Student: How does a small protein grip a site where a strand's backbone needs hydrogen bonds, greasy side chains need cover, and charged groups lie all around? The target is UDP-2,3-diacylglucosamine hydrolase from Pseudomonadota, and the design is a 73-residue minibinder.

Target: MKVRAIFVSDVHLGTRGCQAERLLDFLREHEAEYLYLLGDIIDFWAMKRGVHWTPAQNTLVQKILRRARRGERVMLVPGNHDEALRDYDGVSFGDILVRREHIHVTAEGRRFLLLHGDQFDQVTRYHRWLAVVGDVG

Starting binder: MLSAEEAEALARELAERIGADLIIFAEDEETGEYRAYVWHRGELYVYRHPDGWFRRDEDGRLVPLPPSEQLLR

Predicted starting complex, target first:
Amino acid sequence: MKVRAIFVSDVHLGTRGCQAERLLDFLREHEAEYLYLLGDIIDFWAMKRGVHWTPAQNTLVQKILRRARRGERVMLVPGNHDEALRDYDGVSFGDILVRREHIHVTAEGRRFLLLHGDQFDQVTRYHRWLAVVGDVG
Amino acid sequence: MLSAEEAEALARELAERIGADLIIFAEDEETGEYRAYVWHRGELYVYRHPDGWFRRDEDGRLVPLPPSEQLLR
Repeated sequence: MKVRAIFVSDVHLGTRGCQAERLLDFLREHEAEYLYLLGDIIDFWAMKRGVHWTPAQNTLVQKILRRARRGERVMLVPGNHDEALRDYDGVSFGDILVRREHIHVTAEGRRFLLLHGDQFDQVTRYHRWLAVVGDVG
Repeated sequence: MLSAEEAEALARELAERIGADLIIFAEDEETGEYRAYVWHRGELYVYRHPDGWFRRDEDGRLVPLPPSEQLLR
């Protein structure tokens, strides 16, 4: 299936809770022009307490890198658990562009600001990843 | 299909009420509207406007949830 954009957050690579196989199955069934990895993709915080890295997580990373090389516009917007990557704003790793924030233009020409909602600490926990999609109008 | 505002509202409600394993949104190529995919307790649910939530069965078919079993209302 071809879609215009895919938005994924809170993958937490490196943890036992990572749903790498389910995300991988989704990516195998869906092609996109844009792939947005929106916060807490690699869980550096959890890995300090013990690394859980599986073959499926390796395959997922390889799949994402291959999609980027084939011309999908793959972008990573770091969150709290991968905040170290924020120092690399504007840098590409294997054609994956890292940005602190990004404006996505929809098919209809609307502009959405993509960022991880970790800077809204006063808001409840459910808002951490919900700032992913919004109209900047 | 969901608008961007509906997708944001749905994502917020899912985070508050369910504790899903994985949530993905996809933007449709032609309409710019959104589809939501939710993994919860080992099951895949797909939201399809106006019909509501569907569950994927063991054969990979999307089966509509009855009103009493909708993931969110």

Tutor: The binder lays its first strand alongside a target strand, with its first helix and second strand adding side-chain contacts. Every structure and binding outcome here is computed, and nothing has been measured.

Student: Take binder Glu27 to Tyr, Gly42 to Tyr and Arg56 to His. Glu27, on the first strand, pairs backbones with target Arg4 and Ala5, forms a salt bridge to Arg4 and hydrogen-bonds to His104 and Ala107. Gly42 grazes target Arg22, and Arg56 pairs with target Glu29. Is this variant neutral for binding?

Tutor: No, it's predicted to be severely detrimental, and the start remains the incumbent, our best so far. No reliable complex emerges. Losing the charged partners of target Arg4 and Glu29 is a plausible cause, though the changes can't be separated.

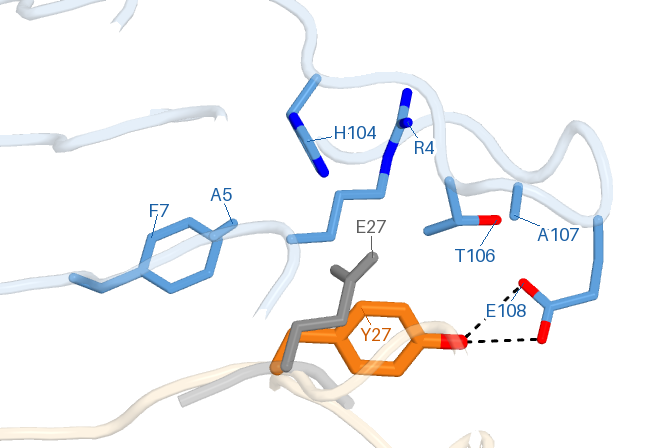
Glu27 to Tyr, with the old side chain gray, the new one orange, and target residues including Arg4, Ala5 and His104 blue. Each close-up shows one of several predicted models, with close polar atoms joined by dashes; only those that persist from model to model count as bonds in the text.

Student: Can Leu22 to Gln, Asp28 to Glu and Tyr34 to Phe be regarded as beneficial? On the first strand, Leu22 rests against target Gln19, Arg22 and Leu23, and Asp28 skims target Arg4. Tyr34, on the second, covers target Phe7.

Tutor: No, they're computed to be inconsequential and aren't kept. Gln22 trades packing for a hydrogen bond to the backbone of target Ser9, Glu28 stays peripheral, and Phe34 meets target Phe7, Thr106 and Phe112. Gains and losses may cancel.

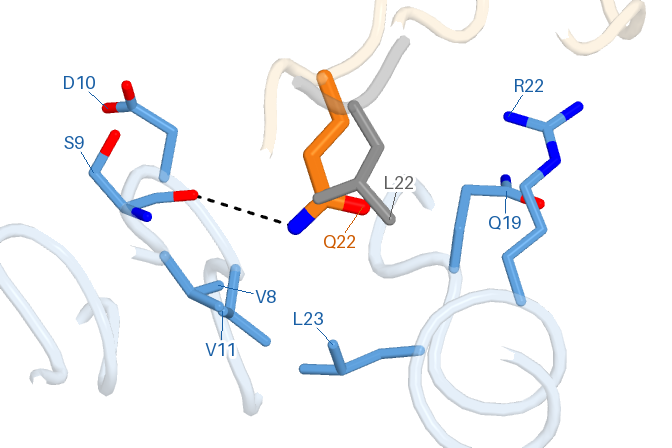
Leu22 to Gln, near target Ser9, Gln19, Arg22 and Leu23.

Student: What's your estimate for Glu8 to Val with Asp21 to Glu: is binding strengthened, weakened or preserved? Glu8, in the helix, brushes target Leu130. Asp21, on the first strand, contacts target Gln19 and pairs with target Arg22.

Tutor: Strengthened, by this estimate, so both changes carry forward. Val8 has no consistent contact, Glu21 keeps the same partners, and binder Glu29 now reaches target Lys2. The longer acid may pair more comfortably, or removing a charge near a leucine may help.

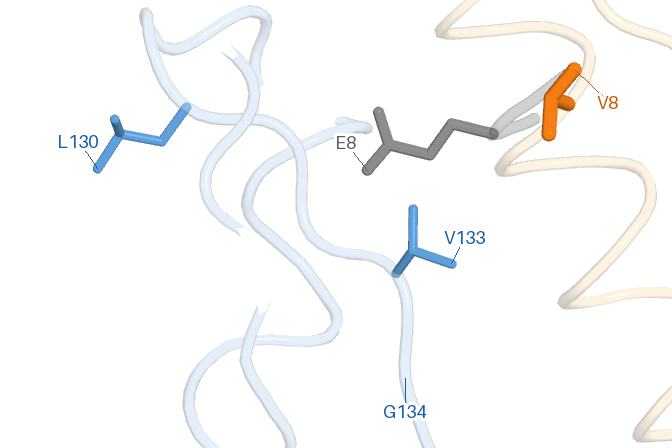
Glu8 to Val, near target Leu130 and Val133.

Student: Are Ala15 to Arg in the helix, Glu33 to Lys on the second strand and Val63 to Ile on the fifth neutral? None of the old residues consistently touches the target.

Tutor: No, they're predicted to be beneficial, and this becomes the incumbent. Arg15 forms a salt bridge with target Asp10 and lies against Trp129, while binder Val8 settles onto target Leu130. Lys33 only grazes target Glu108, and Ile63 stays clear. Arginine's reach and charge offer the likeliest explanation, although that change isn't isolated.

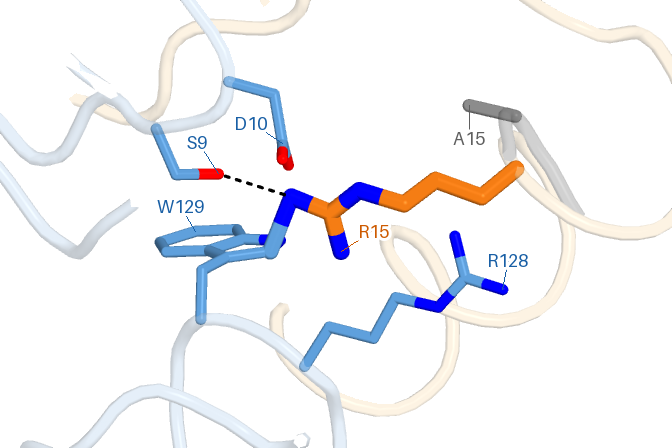
Ala15 to Arg, near target Ser9, Asp10 and Trp129.

Student: Do Tyr34 to Phe, His40 to Tyr and Leu44 to His benefit engagement? Among these strand residues, only Tyr34 has a regular partner, target Phe7.

Tutor: No, the modelled effect is negligible, and the incumbent stays. Phe34 still covers target Phe7 and the others remain unengaged, suggesting the tyrosine's hydroxyl is dispensable.

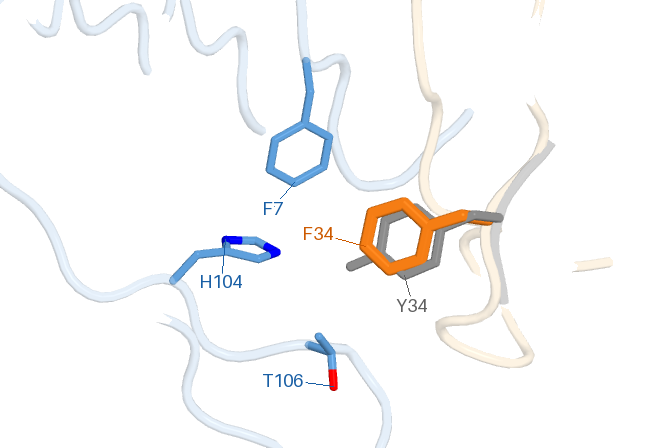
Tyr34 to Phe, near target Phe7, His104 and Thr106.

Student: Would you expect Arg12 to Asn, Asp28 to Tyr and Arg56 to Ala to strengthen, weaken or preserve binding? Helical Arg12 now leans on target His127, Asp28 skims target Arg4, and Arg56, on the fourth strand, pairs with target Glu29.

Tutor: Weaken it, by this estimate, so they're dropped. Asn12 makes only glancing contacts, and Ala56 loses the salt bridge. Tyr28 finds target Met1 and Val3, which apparently can't make up for the missing arginines.

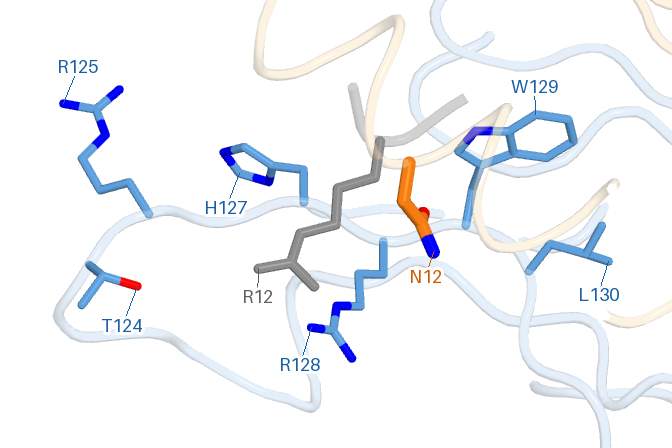
Arg12 to Asn, near target His127, Arg128, Trp129 and Leu130.

Student: Is the combination of Glu5 to Asn, Leu22 to Ile and Phe25 to Met neutral? Helical Glu5 pairs with target Arg110, and Leu22 contacts target Gln19, Arg22 and Leu23. Phe25, on the first strand, sits against target Phe7 and Trp129.

Tutor: No, it's predicted to be detrimental and is set aside. Asn5 loses the salt bridge, Ile22 retains only target Gln19, and Met25 keeps target Phe7 but loses Trp129. Binder Glu21 also parts from target Arg22. Lost charge pairing and aromatic packing could both contribute.

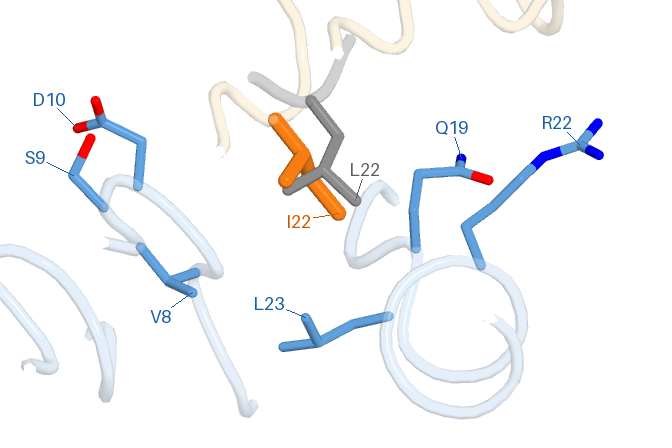
Leu22 to Ile, near target Gln19, Arg22 and Leu23.

Student: Can Val8 to Ile, Arg12 to Lys and Phe25 to Ala be called beneficial? Val8 touches target Leu130 and Val132, Arg12 meets target His127, and Phe25 spans target Phe7 and Trp129.

Tutor: No, computed binding suffers, and the incumbent stands. Ile8 keeps target Leu130, while Lys12 merely brushes target Tyr126. Ala25 preserves the backbone hydrogen bond to target Phe7 but loses the ring's packing, hinting that strand pairing needs side-chain support.

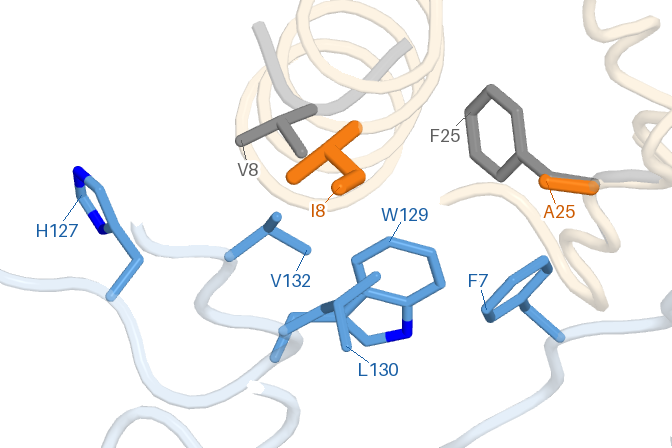
Phe25 to Ala and Val8 to Ile, near target Phe7, Trp129, Leu130 and Val132.

Student: How would you estimate binding with Asp28 to Asn and Glu58 to Pro? Asp28 just reaches target Arg4, and Glu58 sits in a loop without a target partner.

Tutor: Preserved, by this estimate, and neither is adopted. Asn28 skims target Arg4 and Ala107, and Pro58 stays unengaged, so both positions seem peripheral. The helix loses some packing against target Trp129 and Val132 at no evident cost.

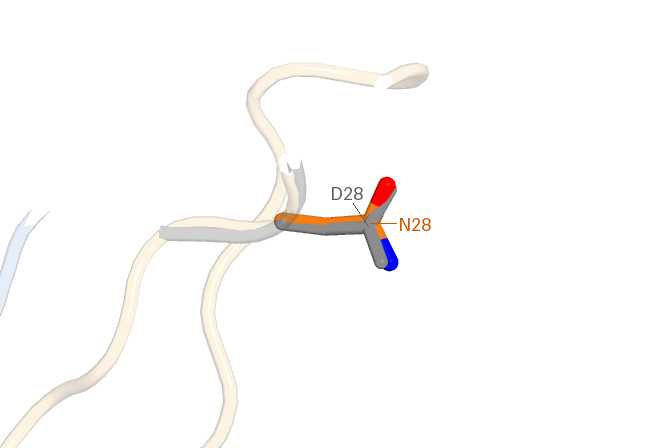
Asp28 to Asn, with no target residue close enough to be drawn.

Student: Is Arg12 to Ile with Ile24 to Ala neutral? Arg12 rests on target His127, and Ile24, on the first strand, nestles against target Val8 and Phe26.

Tutor: No, it's modelled as detrimental and isn't kept. Ile12 only grazes the target loop around His127, and Ala24 retains target Phe26 but loses target Val8. Alanine probably underfills this hydrophobic patch, though losing Arg12 may matter too.

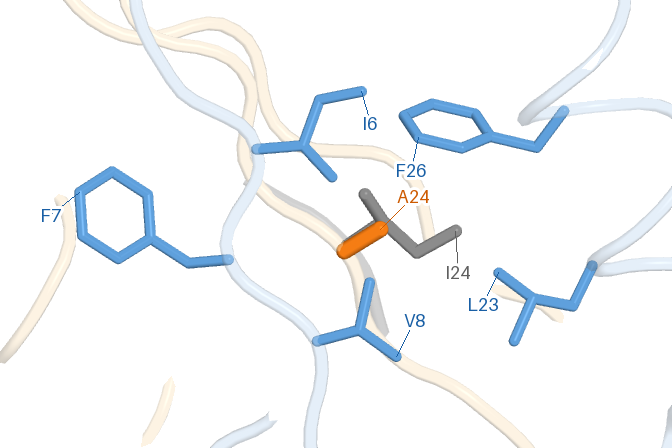
Ile24 to Ala, near target Val8, Leu23 and Phe26.

Student: Are Glu5 to Gln, Arg12 to Met and Tyr37 to Ile beneficial? The old residues meet target Arg110, His127 and Phe26 respectively, Tyr37 doing so from the second strand.

Tutor: No, they're predicted to be detrimental, so the incumbent holds. Met12 and Ile37 keep those partners, but uncharged Gln5 loses its own. Binder Trp39 shifts from target Phe26 to Gln19, and binder Glu21 loses its pairing with target Arg22. The broken salt bridges are reasonable suspects.

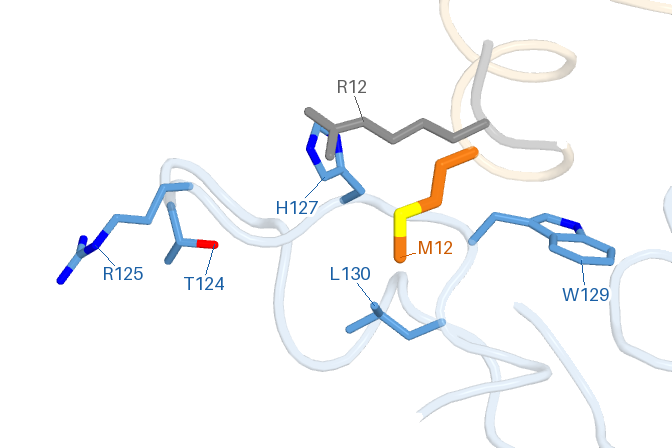
Arg12 to Met, near target His127, Trp129 and Leu130.

Student: Would Val8 to Ile with Lys33 to Arg strengthen, weaken or preserve binding? Val8 lies against target Leu130 and Val132, and Lys33 brushes target Glu108.

Tutor: Preserve it, by this estimate, leaving the incumbent in place. Ile8 contacts target Val132, and Arg33 has no lasting partner. A slightly larger hydrophobic residue seems acceptable at this helix position.

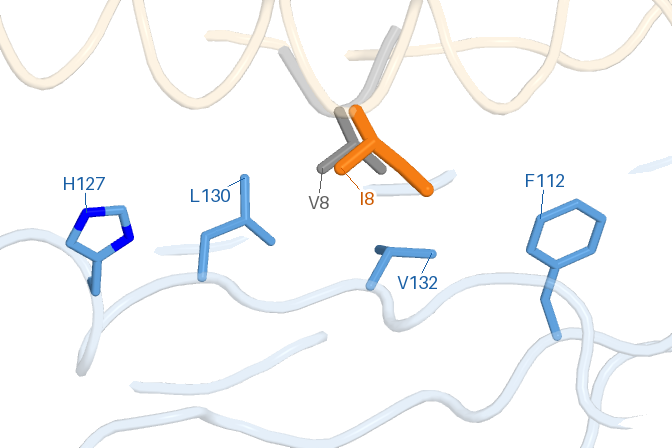
Val8 to Ile, near target Leu130 and Val132.

Student: Are Val8 to Thr, Thr31 to His and Gly42 to Glu neutral? Val8 meets target Leu130 and Val132, while loop residues Thr31 and Gly42 lightly touch target Glu108 and Arg22 respectively.

Tutor: No, they're computed to be detrimental and are discarded. Thr8 moves to target His127, His31 stays marginal, and Glu42 gains a salt bridge to target Arg22. However, binder Glu5, Arg15 and Tyr34 lose their respective interactions with target Arg110, Trp129 and Phe7. Polar threonine may unsettle the helix, but it can't be blamed alone.

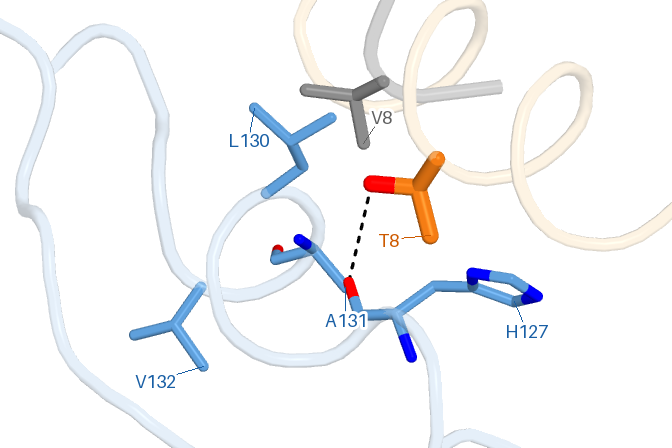
Val8 to Thr, near target His127, Leu130 and Val132.

Student: Can Ala26 to Phe with Tyr37 to Trp be regarded as beneficial? Ala26, on the first strand, touches target Val3, and Tyr37 touches target Phe26.

Tutor: No, it's inconsequential in the prediction and isn't carried forward. Both new rings reach target Phe26 and His30, and the phenylalanine also covers target Val3 and Ile6. Losses elsewhere, including binder Trp39's contact with target Phe26, may offset the extra packing.

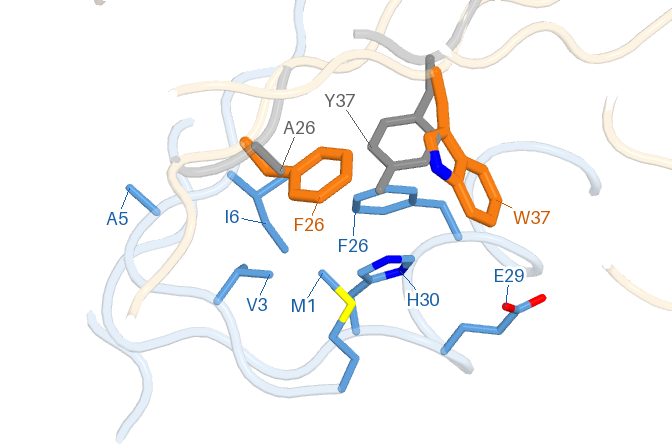
Ala26 to Phe and Tyr37 to Trp, near target Val3, Ile6, Phe26 and His30.

Student: What's your best estimate of binding with Ile24 to Ala and Phe25 to Ile? Ile24 contacts target Val8 and Phe26, and Phe25 contacts target Phe7 and Trp129.

Tutor: Weakened, by this estimate, so the incumbent remains. Ala24 loses target Val8. Ile25 holds target Phe7, but both it and binder Arg15 lose target Trp129. Smaller side chains probably leave hydrophobic surface uncovered on both faces of the strand.

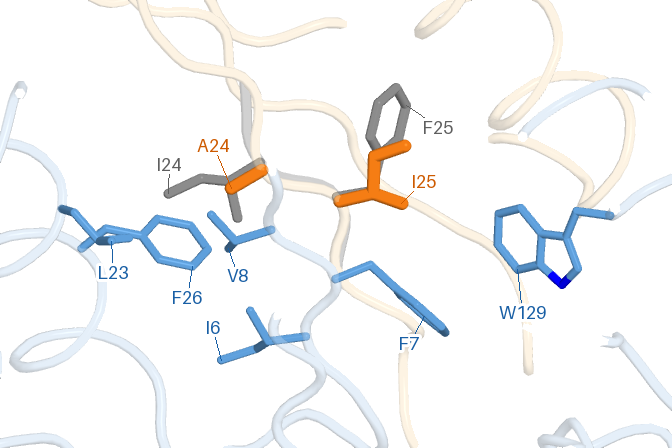
Phe25 to Ile and Ile24 to Ala, near target Phe7, Val8, Phe26 and Trp129.

Student: Are Ala20 to Pro in a loop, Lys33 to Asp, and Leu44 to His on the third strand neutral? Only Lys33 touches the target, faintly, at Glu108.

Tutor: No, they're predicted to be beneficial, giving a new incumbent. Pro20 and His44 have no regular partners, and Asp33 sits near target Glu108, a like charge. Binder Ile24 gains target Leu23, but the contacts don't really explain the improvement. Proline might stiffen the loop.

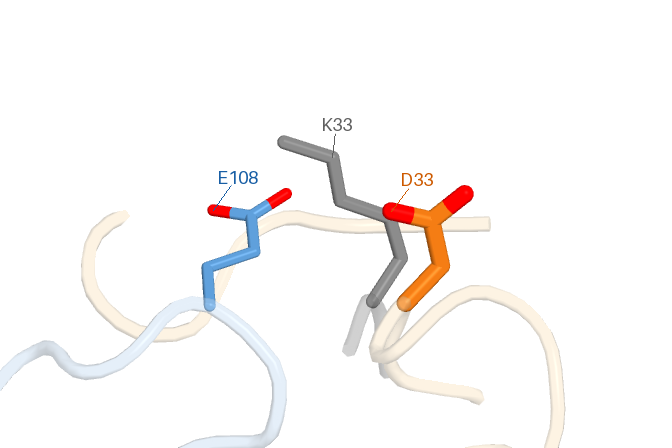
Lys33 to Asp, near target Glu108.

Student: Do Val8 to Ala, Asp28 to Asn and Glu43 to Lys benefit engagement? Val8 rests on target Leu130, Asp28 skims target Arg4, and Glu43, on the third strand, is unengaged.

Tutor: No, modelled binding is about the same, and they aren't kept. Ala8 still reaches target Leu130, Asn28 remains marginal, and Lys43 finds no partner. Despite some lost packing elsewhere, a small nonpolar residue seems sufficient at binder position 8.

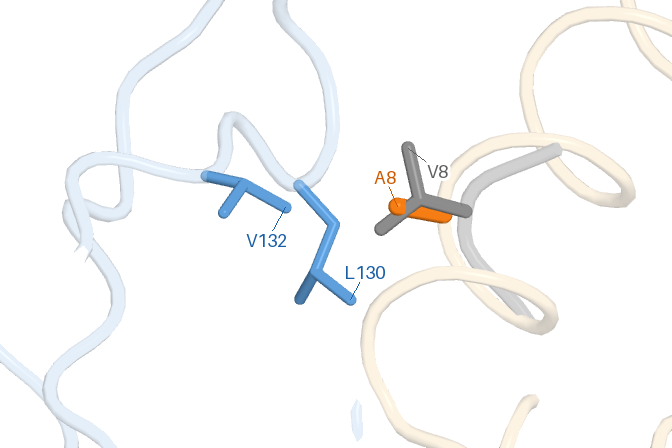
Val8 to Ala, near target Leu130 and Val132.

Student: Would Ala26 to Arg with Arg56 to Glu strengthen, weaken or preserve binding? Ala26 sits against target Val3, and Arg56 pairs with target Glu29.

Tutor: Weaken it greatly, by this estimate, and the incumbent stays. No dependable binding arrangement is found. Presumably Arg26 pushes a charge into a hydrophobic patch while Glu56 repels target Glu29. Size alone is a poor explanation, since phenylalanine fits at binder position 26.

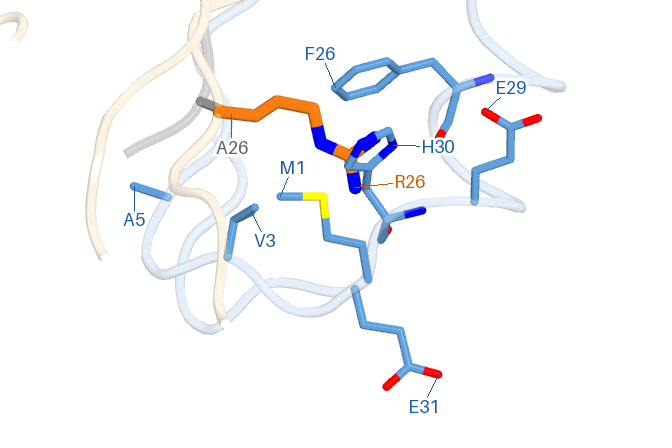
Ala26 to Arg, laid onto the earlier design's pose, near target Val3, Phe26, Glu29 and His30.

Student: Which design is best overall?

Tutor: The one carrying Glu8 to Val, Ala15 to Arg, Ala20 to Pro, Asp21 to Glu, Glu33 to Asp, Leu44 to His and Val63 to Ile. It's predicted to be far better than the start, with a confidently modelled interface.

Final binder: MLSAEEAVALARELRERIGPELIIFAEDEETGDYRAYVWHRGEHYVYRHPDGWFRRDEDGRLIPLPPSEQLLR

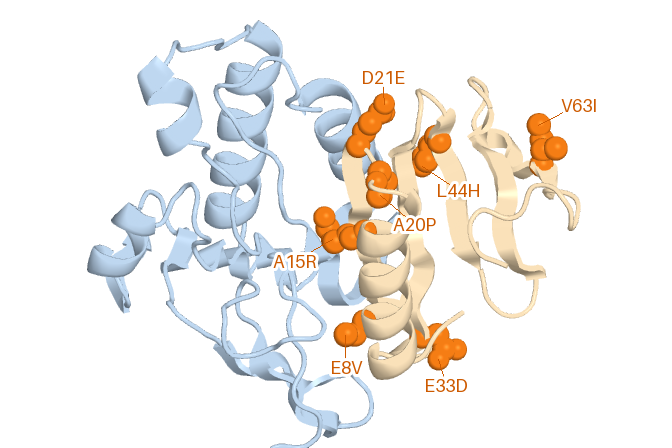
The whole final complex, with the target pale blue, the binder pale orange, and side chains that differ from the start as orange spheres.

Student: So what does this target want from a binder?

Tutor: The predictions favor a strand that pairs with the target's backbone through binder positions 25 and 27. It needs a substantial hydrophobic residue at 24 for target Val8, Leu23 and Phe26, an aromatic ring at 25 for target Phe7 and Trp129, and a nonpolar residue at 26. Binder aromatics at 34, 37 and 39 add cover over target Phe7 and Phe26, and a modest nonpolar residue at binder position 8 suits target Leu130.

Around that core, they favor complementary charges: binder Glu5 with target Arg110, binder Arg15 with target Asp10, binder Glu21 with target Arg22, binder Glu27 with target Arg4, binder Glu29 with target Lys2, and binder Arg56 with target Glu29. Binder Arg12 also looks worth keeping, since every variant replacing it fares worse.

Because the changes come in groups, these individual preferences are inferences. Taken together, the predictions advise against shrinking binder Ile24 or Phe25, placing a charge at binder position 26, or removing or reversing the paired charges.